Nanobody Design Against a DUF6894 Domain

The target is a DUF6894 domain-containing protein from Alphaproteobacteria, and the sequence shown may be only one domain of it.

Target sequence: MPKYFIDVAEGTHFIEDEVGTILPDRESGRQVALQSLSDMIKEDLPTGENQTFIATVRDEQGEESYCAKITLSARSSTPLA

Starting nanobody (VHH): QVQLQESGGGLVQPGGSLRLSCAASGRISGAELKSWFRQAPGKEREFVATAGRSSTITFYADSVQGRFTVSRDNAKNTVYLQMNSLKPEDTAVYYCAIKDFGIYEPPAEYWGQGTQVTVSS

Structure prediction before any mutation:
Amino acid sequence: MPKYFIDVAEGTHFIEDEVGTILPDRESGRQVALQSLSDMIKEDLPTGENQTFIATVRDEQGEESYCAKITLSARSSTPLA
Amino acid sequence: QVQLQESGGGLVQPGGSLRLSCAASGRISGAELKSWFRQAPGKEREFVATAGRSSTITFYADSVQGRFTVSRDNAKNTVYLQMNSLKPEDTAVYYCAIKDFGIYEPPAEYWGQGTQVTVSS
């Protein structure tokens, strides 16, 4: 059963996954990466500014198999706009 | 930080069923995967099943597909493994594992102490 590594970034902040996760295939790695980004944003809500969250899936050879990017763009309402 | 406790193991006849539980205590934030692994005597630990937070995120080893079902009760912070149509080759110590992901914290992996499942006529 292959192992996948899911690296996470926000802005200039980056965390390399040194633990890895055993998953049955590449499609499972894709689904886990995307769902994990959604869960992280939900749990640690953005401040309402422009933010970019990236999850990158690597295999045991270090090759990227998937990259998911979620961008928040928000602004305050313009008075009478 | 996070402590895991498996339960529900025991002795069962071939064709029988068991339901394992893994209760987690402590805070888990961000994304998480809850998994079951097993280790038979003299063999390497092998993957059994994984559940994500979404019901659409479940994965199974080929050897248990169609017989085992993983599920979660997020309110109780508990993952379950329903094992049906048990076979002697399913005999092993079953371990619960959690991988916790954070935007700003390194990933962490937590393991339970295991529960014995024995399938014997």

The site combines a helical stretch from Ser28 to Glu43, neighboring strands, and a loop that includes Asp17 through Pro24. Numbering runs sequentially along each chain and follows no antibody scheme. All structures and binding effects here are computed, not measured, and may be mistaken. Each variant makes replacements in the working design, the best binder predicted so far.

Variant 1. R27K+F59L+P107I changes all three CDRs. The binder's Arg27 has no steady contact, its Phe59 rests on the target's Leu23, Pro24, Ser28 and Val32, and its Pro107 meets the target's Asp17 and Val19. This is likely a far poorer binder than the working design. No reliable complex emerges. Shrinking Phe59 may uncover a hydrophobic patch, but its effect is not isolated.

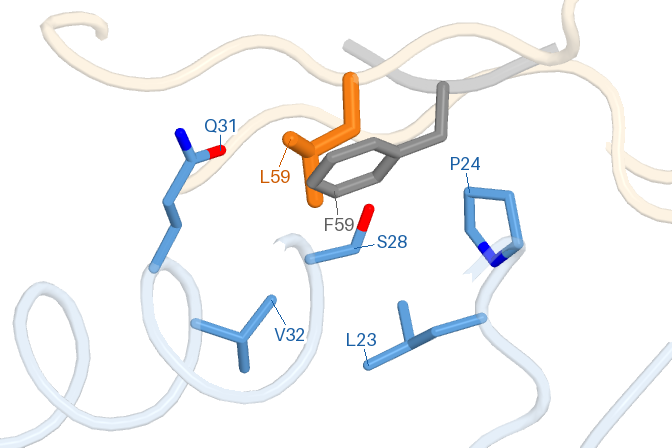
F59L beside the target's Leu23, Pro24, Ser28 and Val32, with the old side chain gray, the new one orange and target residues blue. Dashes in these pictures mark polar contacts in a single prediction; only those that persist from model to model count as bonds in the text.

Variant 2. In G30R+Y104R, the binder gives up Gly30, which grazes the target's Asp39 and Glu43, and Tyr104, which hydrogen-bonds to the target's Glu10 and leans on its His13. By the model's reckoning, the variant binds more weakly than the working design. Its placement is uncertain, so we cannot tell whether either arginine reaches an acidic partner.

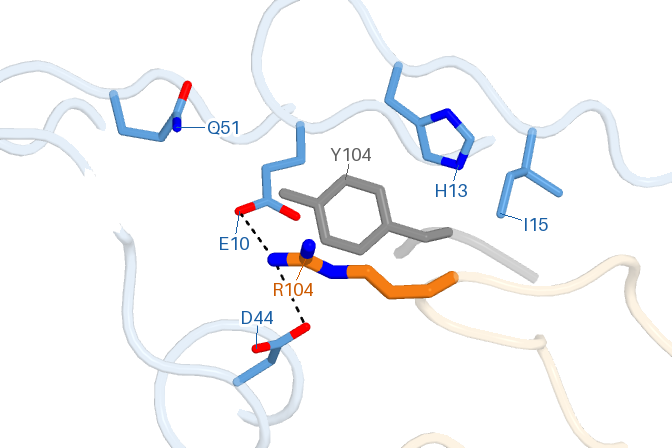
Y104R with the target's Glu10, His13, Ile15 and Asp44.

Variant 3. The binder is changed by T56D in CDR2, where the threonine only brushes the target's Gln31. The prediction is no net effect on binding, and the working design stands. The aspartate has no steady partner, suggesting that this position is peripheral.

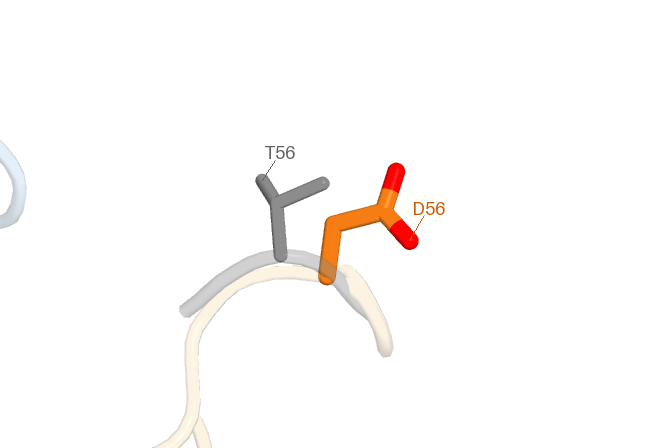
T56D, with no target residue close enough to draw.

Variant 4. Y104N replaces the CDR3 tyrosine that touches the target's Glu10 and His13. We would expect binding to be far weaker than the working design's. The complex cannot be placed with confidence. Asparagine can form hydrogen bonds, but probably lacks the reach and surface needed here.

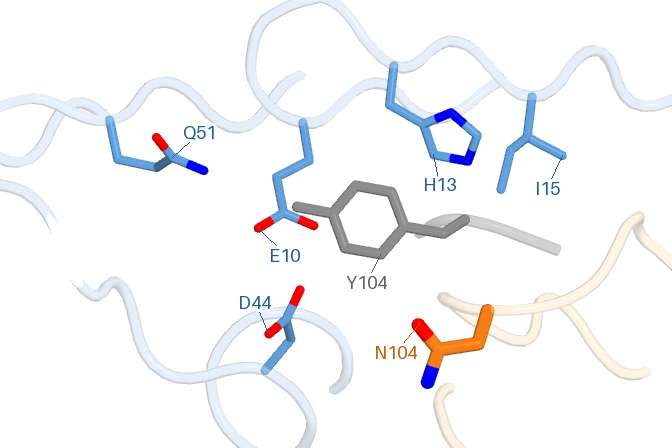
Y104N with the target's Glu10, His13, Ile15 and Asp44.

Variant 5. E109R reverses the charge of a CDR3 residue lying against the target's Val19. Relative to the working design, it greatly weakens the predicted association and leaves no dependable binding geometry. The valine contact alone does not explain this; the glutamate may also help shape the binder's loop.

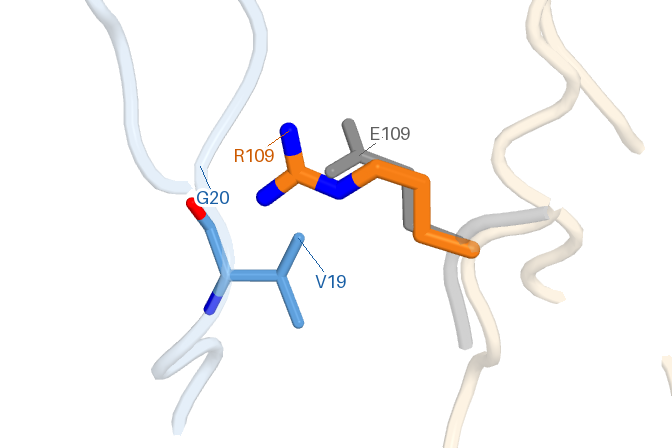
E109R laid onto the earlier design's pose, near the target's Val19 and Gly20.

Variant 6. A31L+R53H alters two binder residues facing the helix: Ala31 sits against the target's Ser36 and Met40, and Arg53 against its Asp39. Computed affinity falls far below the working design's, with no trustworthy pose. Leucine may crowd the helix, or histidine may suit the acidic surface less well than arginine.

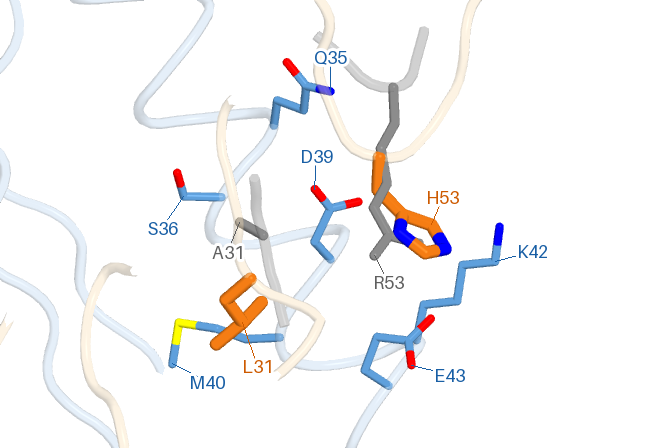
A31L+R53H with the target's Gln35, Ser36, Asp39 and Met40.

Variant 7. G30M+F101N replaces the binder's lightly engaged Gly30 and its Phe101, which contacts the target's Ile6 and Met40. The result is likely a poorer binder than the working design. The model settles on no clear arrangement. A small amide is plausibly a poor match for those nonpolar partners, though the methionine may also contribute.

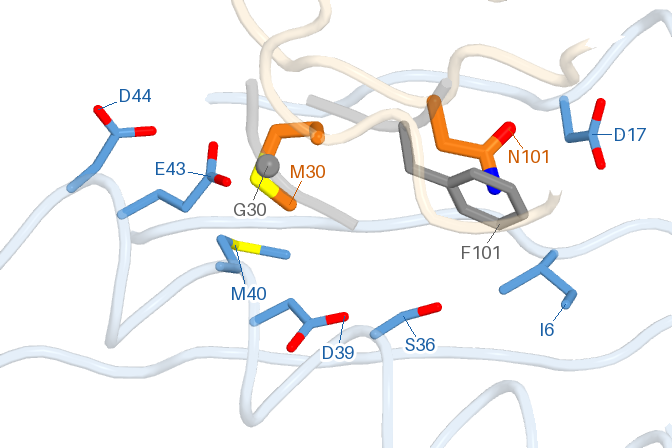
G30M+F101N with the target's Ile6, Asp39, Met40 and Glu43.

Variant 8. G102S+I103F+Y104R rewrites part of CDR3. Gly102 skims the target's Ile15 and Met40, Ile103 touches its Met40 and Phe53, and Tyr104 engages its Glu10 and His13. The model rates this a stronger binder, and it becomes the working design. The new Phe103 nestles among the target's Val8, Ala9, Glu10, Leu37, Met40, Ile41 and Phe53, with a backbone hydrogen bond to His13. The binder's Arg104 forms a salt bridge with the target's Asp44, while its Ser102 makes only light contact. Filling the largely hydrophobic pocket between strands and helix is an attractive explanation, but the three replacements share the credit.

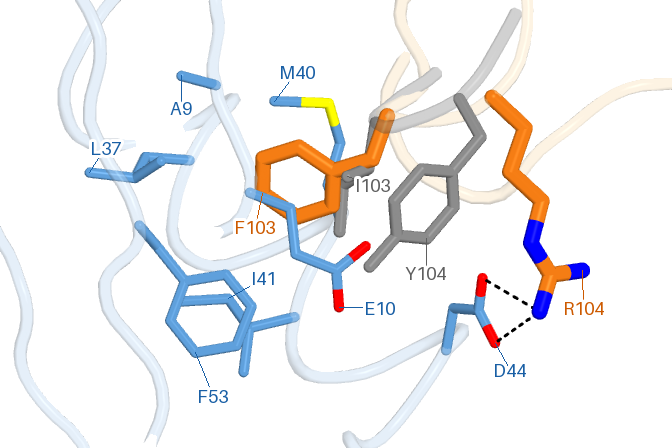
I103F+Y104R with the target's Leu37, Met40, Ile41, Asp44 and Phe53.

Variant 9. The binder is changed by K99L in CDR3. Lys99 makes a salt bridge with the target's Asp17, touches its Val19, and hydrogen-bonds to its Thr21 and the backbone of Gly20. What follows in the model is impaired binding relative to the working design. Leucine lies against Val19 and Thr21 without the polar bonds, and the binder's Phe47 and Phe59 lose contact with the target's Pro24 and Gln31, respectively. The nanobody may be seated less well.

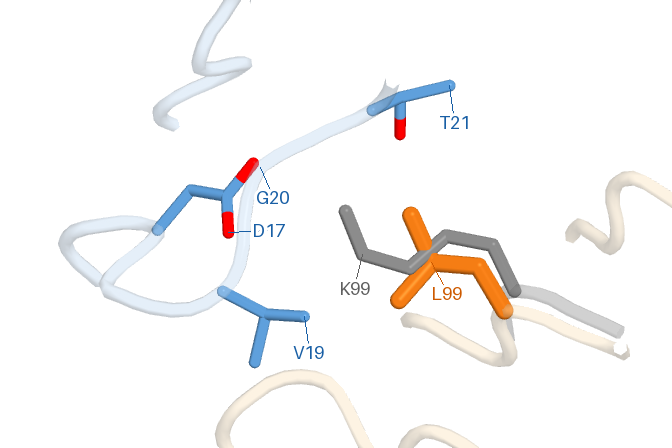
K99L with the target's Asp17, Val19, Gly20 and Thr21.

Variant 10. K99I replaces the same lysine, with its bonds to the target's Asp17, Gly20 and Thr21. We would expect stronger binding than the working design's, and the replacement is kept. Isoleucine rests on the target's Thr21, and the binder's Pro107 gains contact with the target's Val19. The lysine's polar bonds therefore appear dispensable. Since leucine fares worse, shape probably matters: isoleucine branches nearer the backbone and may fit or brace the loop better.

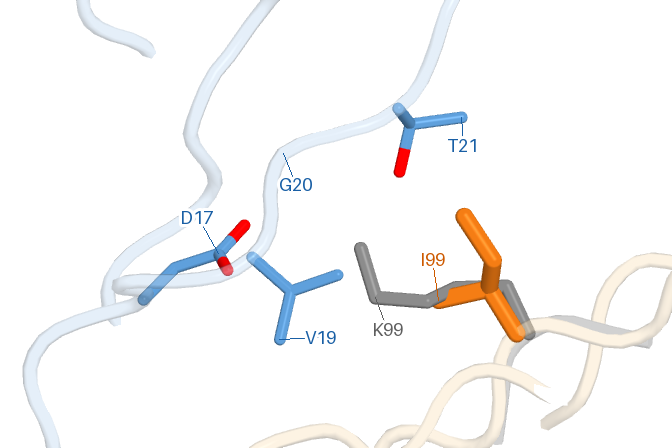
K99I with the target's Asp17, Val19, Gly20 and Thr21.

Variant 11. K34M replaces a CDR1 lysine with no lasting target contact. It strengthens the predicted association and joins the working design. Methionine also stays clear of the target, but the binder's Pro106 now meets the target's Ile15. The effect is presumably indirect, perhaps through better support of CDR3.

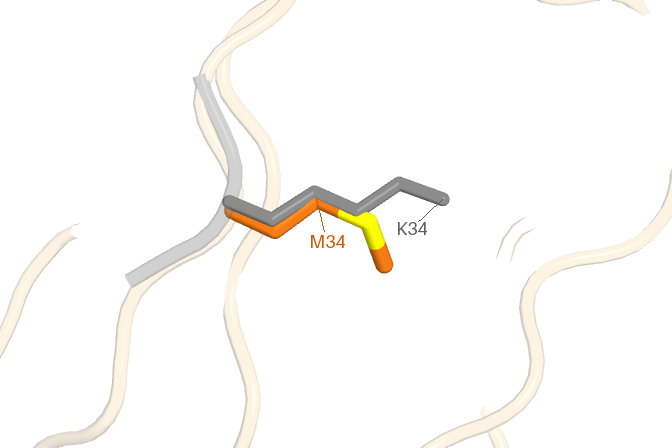
K34M, with no target residue near enough to show.

Variant 12. S29L+G30R alters neighbors in CDR1; both old residues graze the target's Glu43, and Gly30 also its Asp39. Computed affinity drops far below the working design's. The new Arg30 touches the target's Met40 and forms a salt bridge with Glu43, while the new Leu29 finds no steady partner. However, the binder's Glu32 comes close to the target's like-charged Asp39, its Ala31 leaves the target's Asp39 and Met40, and its Pro106 leaves the target's Ile15. These costs probably outweigh the salt bridge.

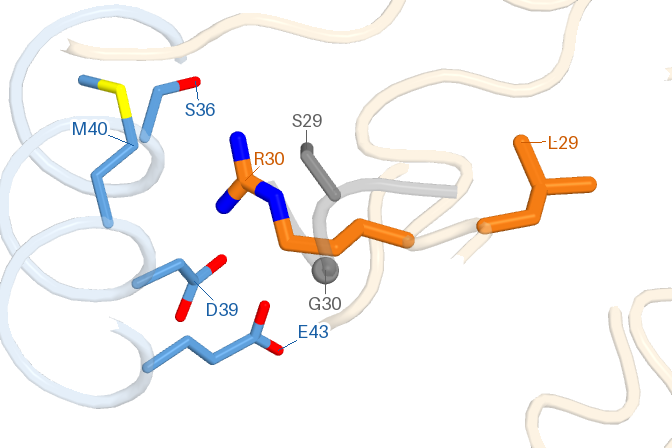
S29L+G30R with the target's Ser36, Asp39, Met40 and Glu43.

Variant 13. S29L+A108K replaces the binder's Ser29, at the fringe of the target's Glu43, and its Ala108, which has no steady contact. This is likely a better binder, and it becomes the working design. Leu29 merely brushes the target's Glu43, and Lys108 its Val19. Such faint contacts do not explain the gain.

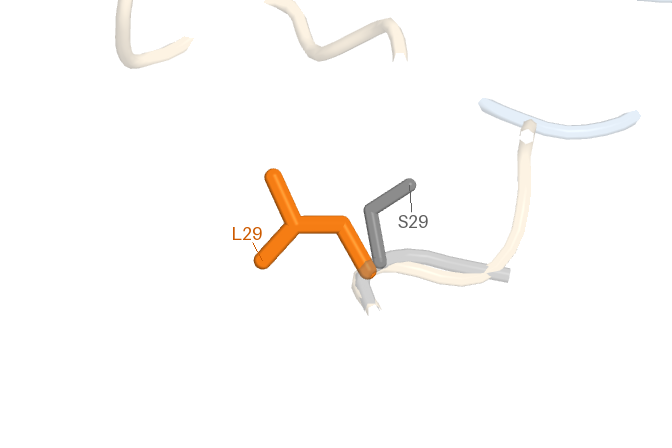
S29L, with no target residue within drawing range.

Variant 14. G30R+T56D replaces the binder's Gly30, near the target's Asp39 and Glu43, and its Thr56, near the target's Gln31. By the model's reckoning, binding is weaker than the working design's. Arg30 again pairs with the target's Glu43, while Asp56 remains marginal. Once more the binder's Glu32 approaches the target's Asp39, and its Ala31 loses the target's Asp39 and Met40. As T56D alone was neutral in an earlier background, the CDR1 rearrangement is the likelier cause.

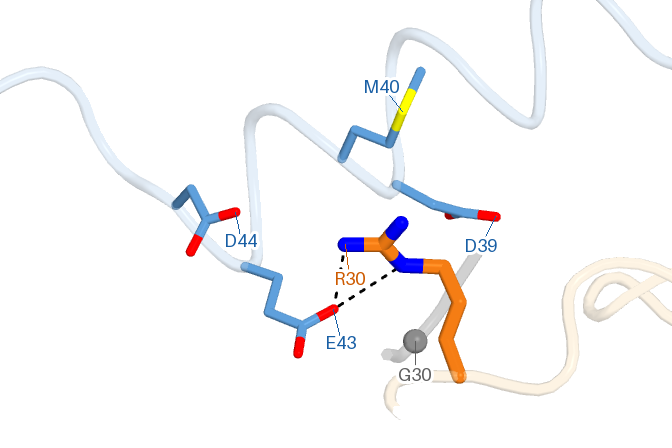
G30R with the target's Asp39, Met40, Glu43 and Asp44.

Variant 15. The binder is changed by I99N+P106I. In the current model, Ile99 touches the target's Val19 and Pro106 its Ile15. The predicted consequence is impaired binding relative to the working design. Asn99 hydrogen-bonds to the backbone of the target's Gly20 and touches its Thr21, and the binder's Arg53 gains a salt bridge with the target's Glu43. But Ile106 scarcely reaches Ile15, and the binder's Phe101 loses the target's Met40. The new polar bonds apparently fail to repay the lost nonpolar contact.

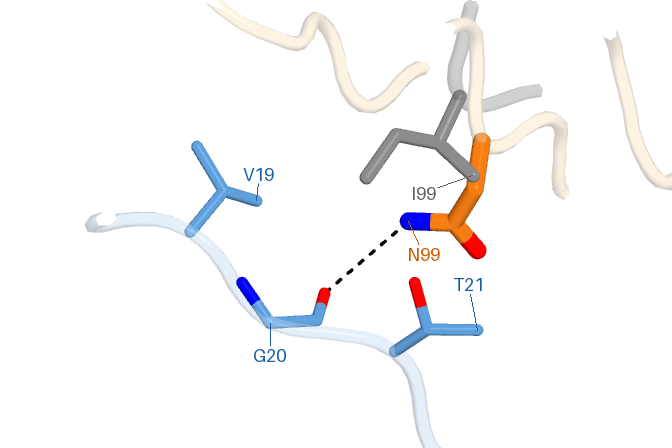
I99N with the target's Val19, Gly20 and Thr21.

Variant 16. R53P+K108Y replaces binder residues that now only skim the target, Arg53 at Asp39 and Lys108 at Val19. We would expect far weaker binding than the working design's. Pro53 touches the target's Gln35, Tyr108 has no steady partner, and the binder's Ala31 and Phe101 both lose the target's Met40. Proline may distort CDR2, and losing two positive charges may hurt beside an acidic surface.

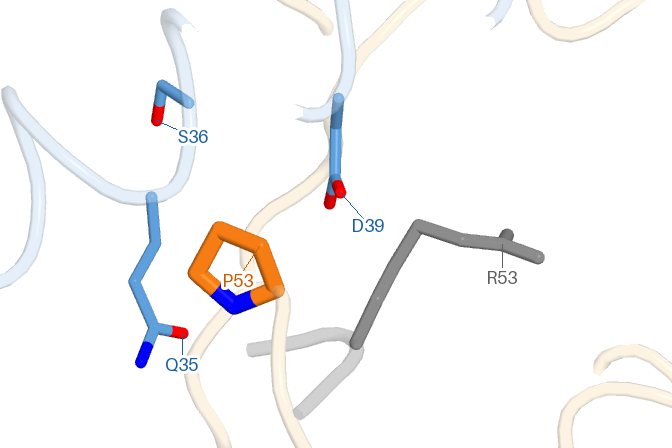
R53P with the target's Gln35, Ser36 and Asp39.

Variant 17. E32S replaces a CDR1 glutamate that has no steady target contact in the working design. The predicted association is essentially unaltered, and the replacement is not kept. Serine also finds no partner, while the binder's Ala31 trades the target's Asp39 for Ser36. With Gly30 in place, there seems to be little repulsion to relieve.

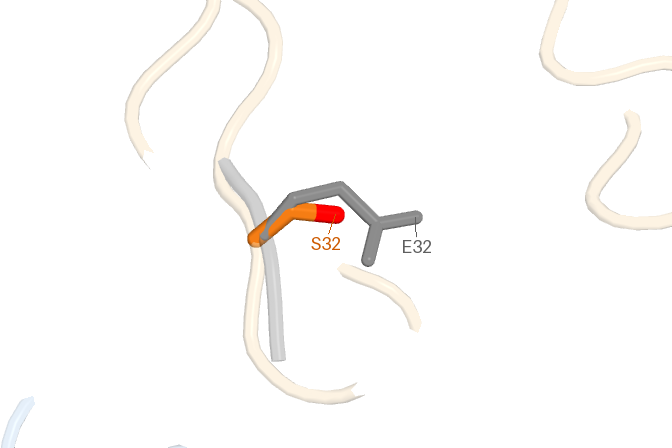
E32S, with no target residue close enough to appear.

Variant 18. G30R+D100Q replaces the binder's Gly30, still grazing the target's Asp39 and Glu43, and its Asp100, which has no steady contact. Computed affinity rises, and this becomes the working design. Arg30 lies along the target's Asp39, Lys42 and Glu43, making a salt bridge and a backbone hydrogen bond with Glu43. The binder's Ala31 shifts to the target's Ser36, and this time its Glu32 shows no close approach to Asp39. Gln100 has no steady partner, but removing the aspartate's charge may let the loops accommodate the arginine. Neither replacement is tested alone.

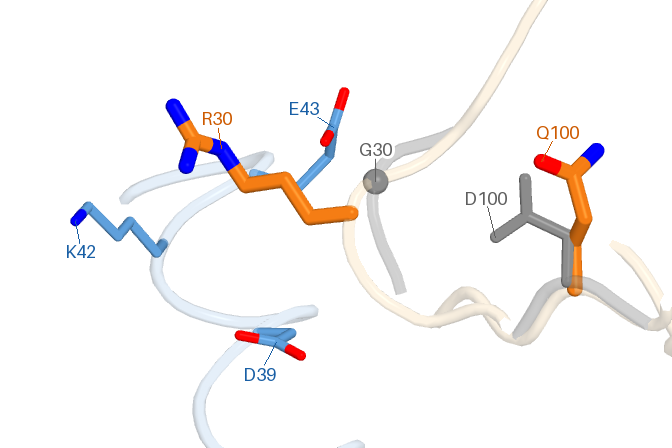
G30R+D100Q with the target's Asp39, Lys42 and Glu43.

Variant 19. F59W enlarges the CDR2 ring that covers the target's Leu23, Pro24, Ser28 and Val32. This binder is likely on par with the working design, which is retained. Tryptophan keeps those contacts and adds a hydrogen bond to Ser28, suggesting that either aromatic ring serves this patch.

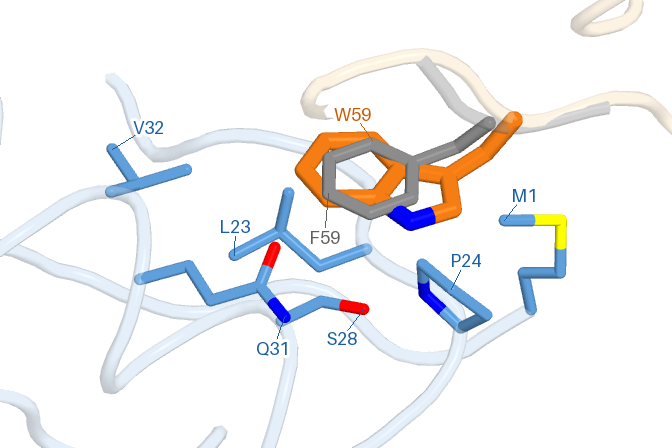
F59W with the target's Leu23, Pro24, Ser28 and Val32.

The best design overall is variant 18, carrying S29L+G30R+K34M+K99I+D100Q+G102S+I103F+Y104R+A108K. It is predicted to bind far better than the starting nanobody, and its interface is modelled with confidence.

Final sequence: QVQLQESGGGLVQPGGSLRLSCAASGRILRAELMSWFRQAPGKEREFVATAGRSSTITFYADSVQGRFTVSRDNAKNTVYLQMNSLKPEDTAVYYCAIIQFSFREPPKEYWGQGTQVTVSS

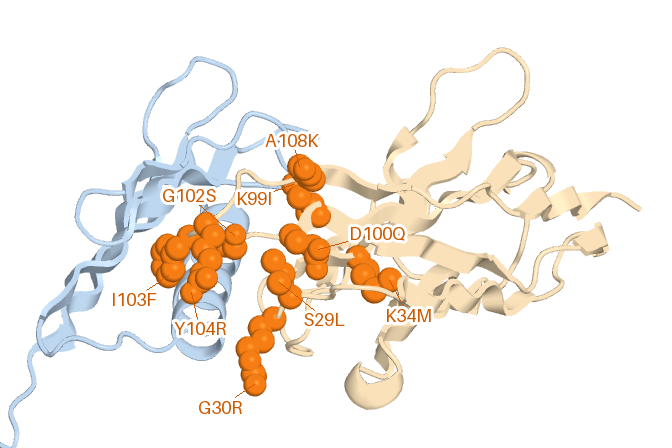
The final complex, with the target pale blue, the binder pale orange and side chains that differ from the start as orange spheres.

For this target, the predictions favor a nonpolar center with positive charge at its edge. The binder's Phe103 fills the pocket around the target's Val8, Leu37, Met40, Ile41 and Phe53, and its Phe101 covers the target's Ile6. An aromatic ring at binder position 59 suits the patch at the target's Leu23, Pro24 and Val32, while framework Phe37 and Phe47 meet the target's Ile22. Along the target's Ile15 to Thr21, the favored design uses isoleucine at 99, prolines at 106 and 107, and glutamate at 109. Methionine at binder position 34 appears to help indirectly.

At the edge, the binder's Arg104 and Arg30 pair with the target's Asp44 and Glu43, but each is favored only in company: Arg104 with Ser102 and Phe103, and Arg30 with Gln100. The predictions argue against Leu99, Asn104 and Arg109 in the binder, and against arrangements that bring its Glu32 near the target's Asp39. Less certainly, since these changes came in combinations, they discourage enlarging its Ala31, replacing its Arg53, or shrinking its Phe59 or Phe101.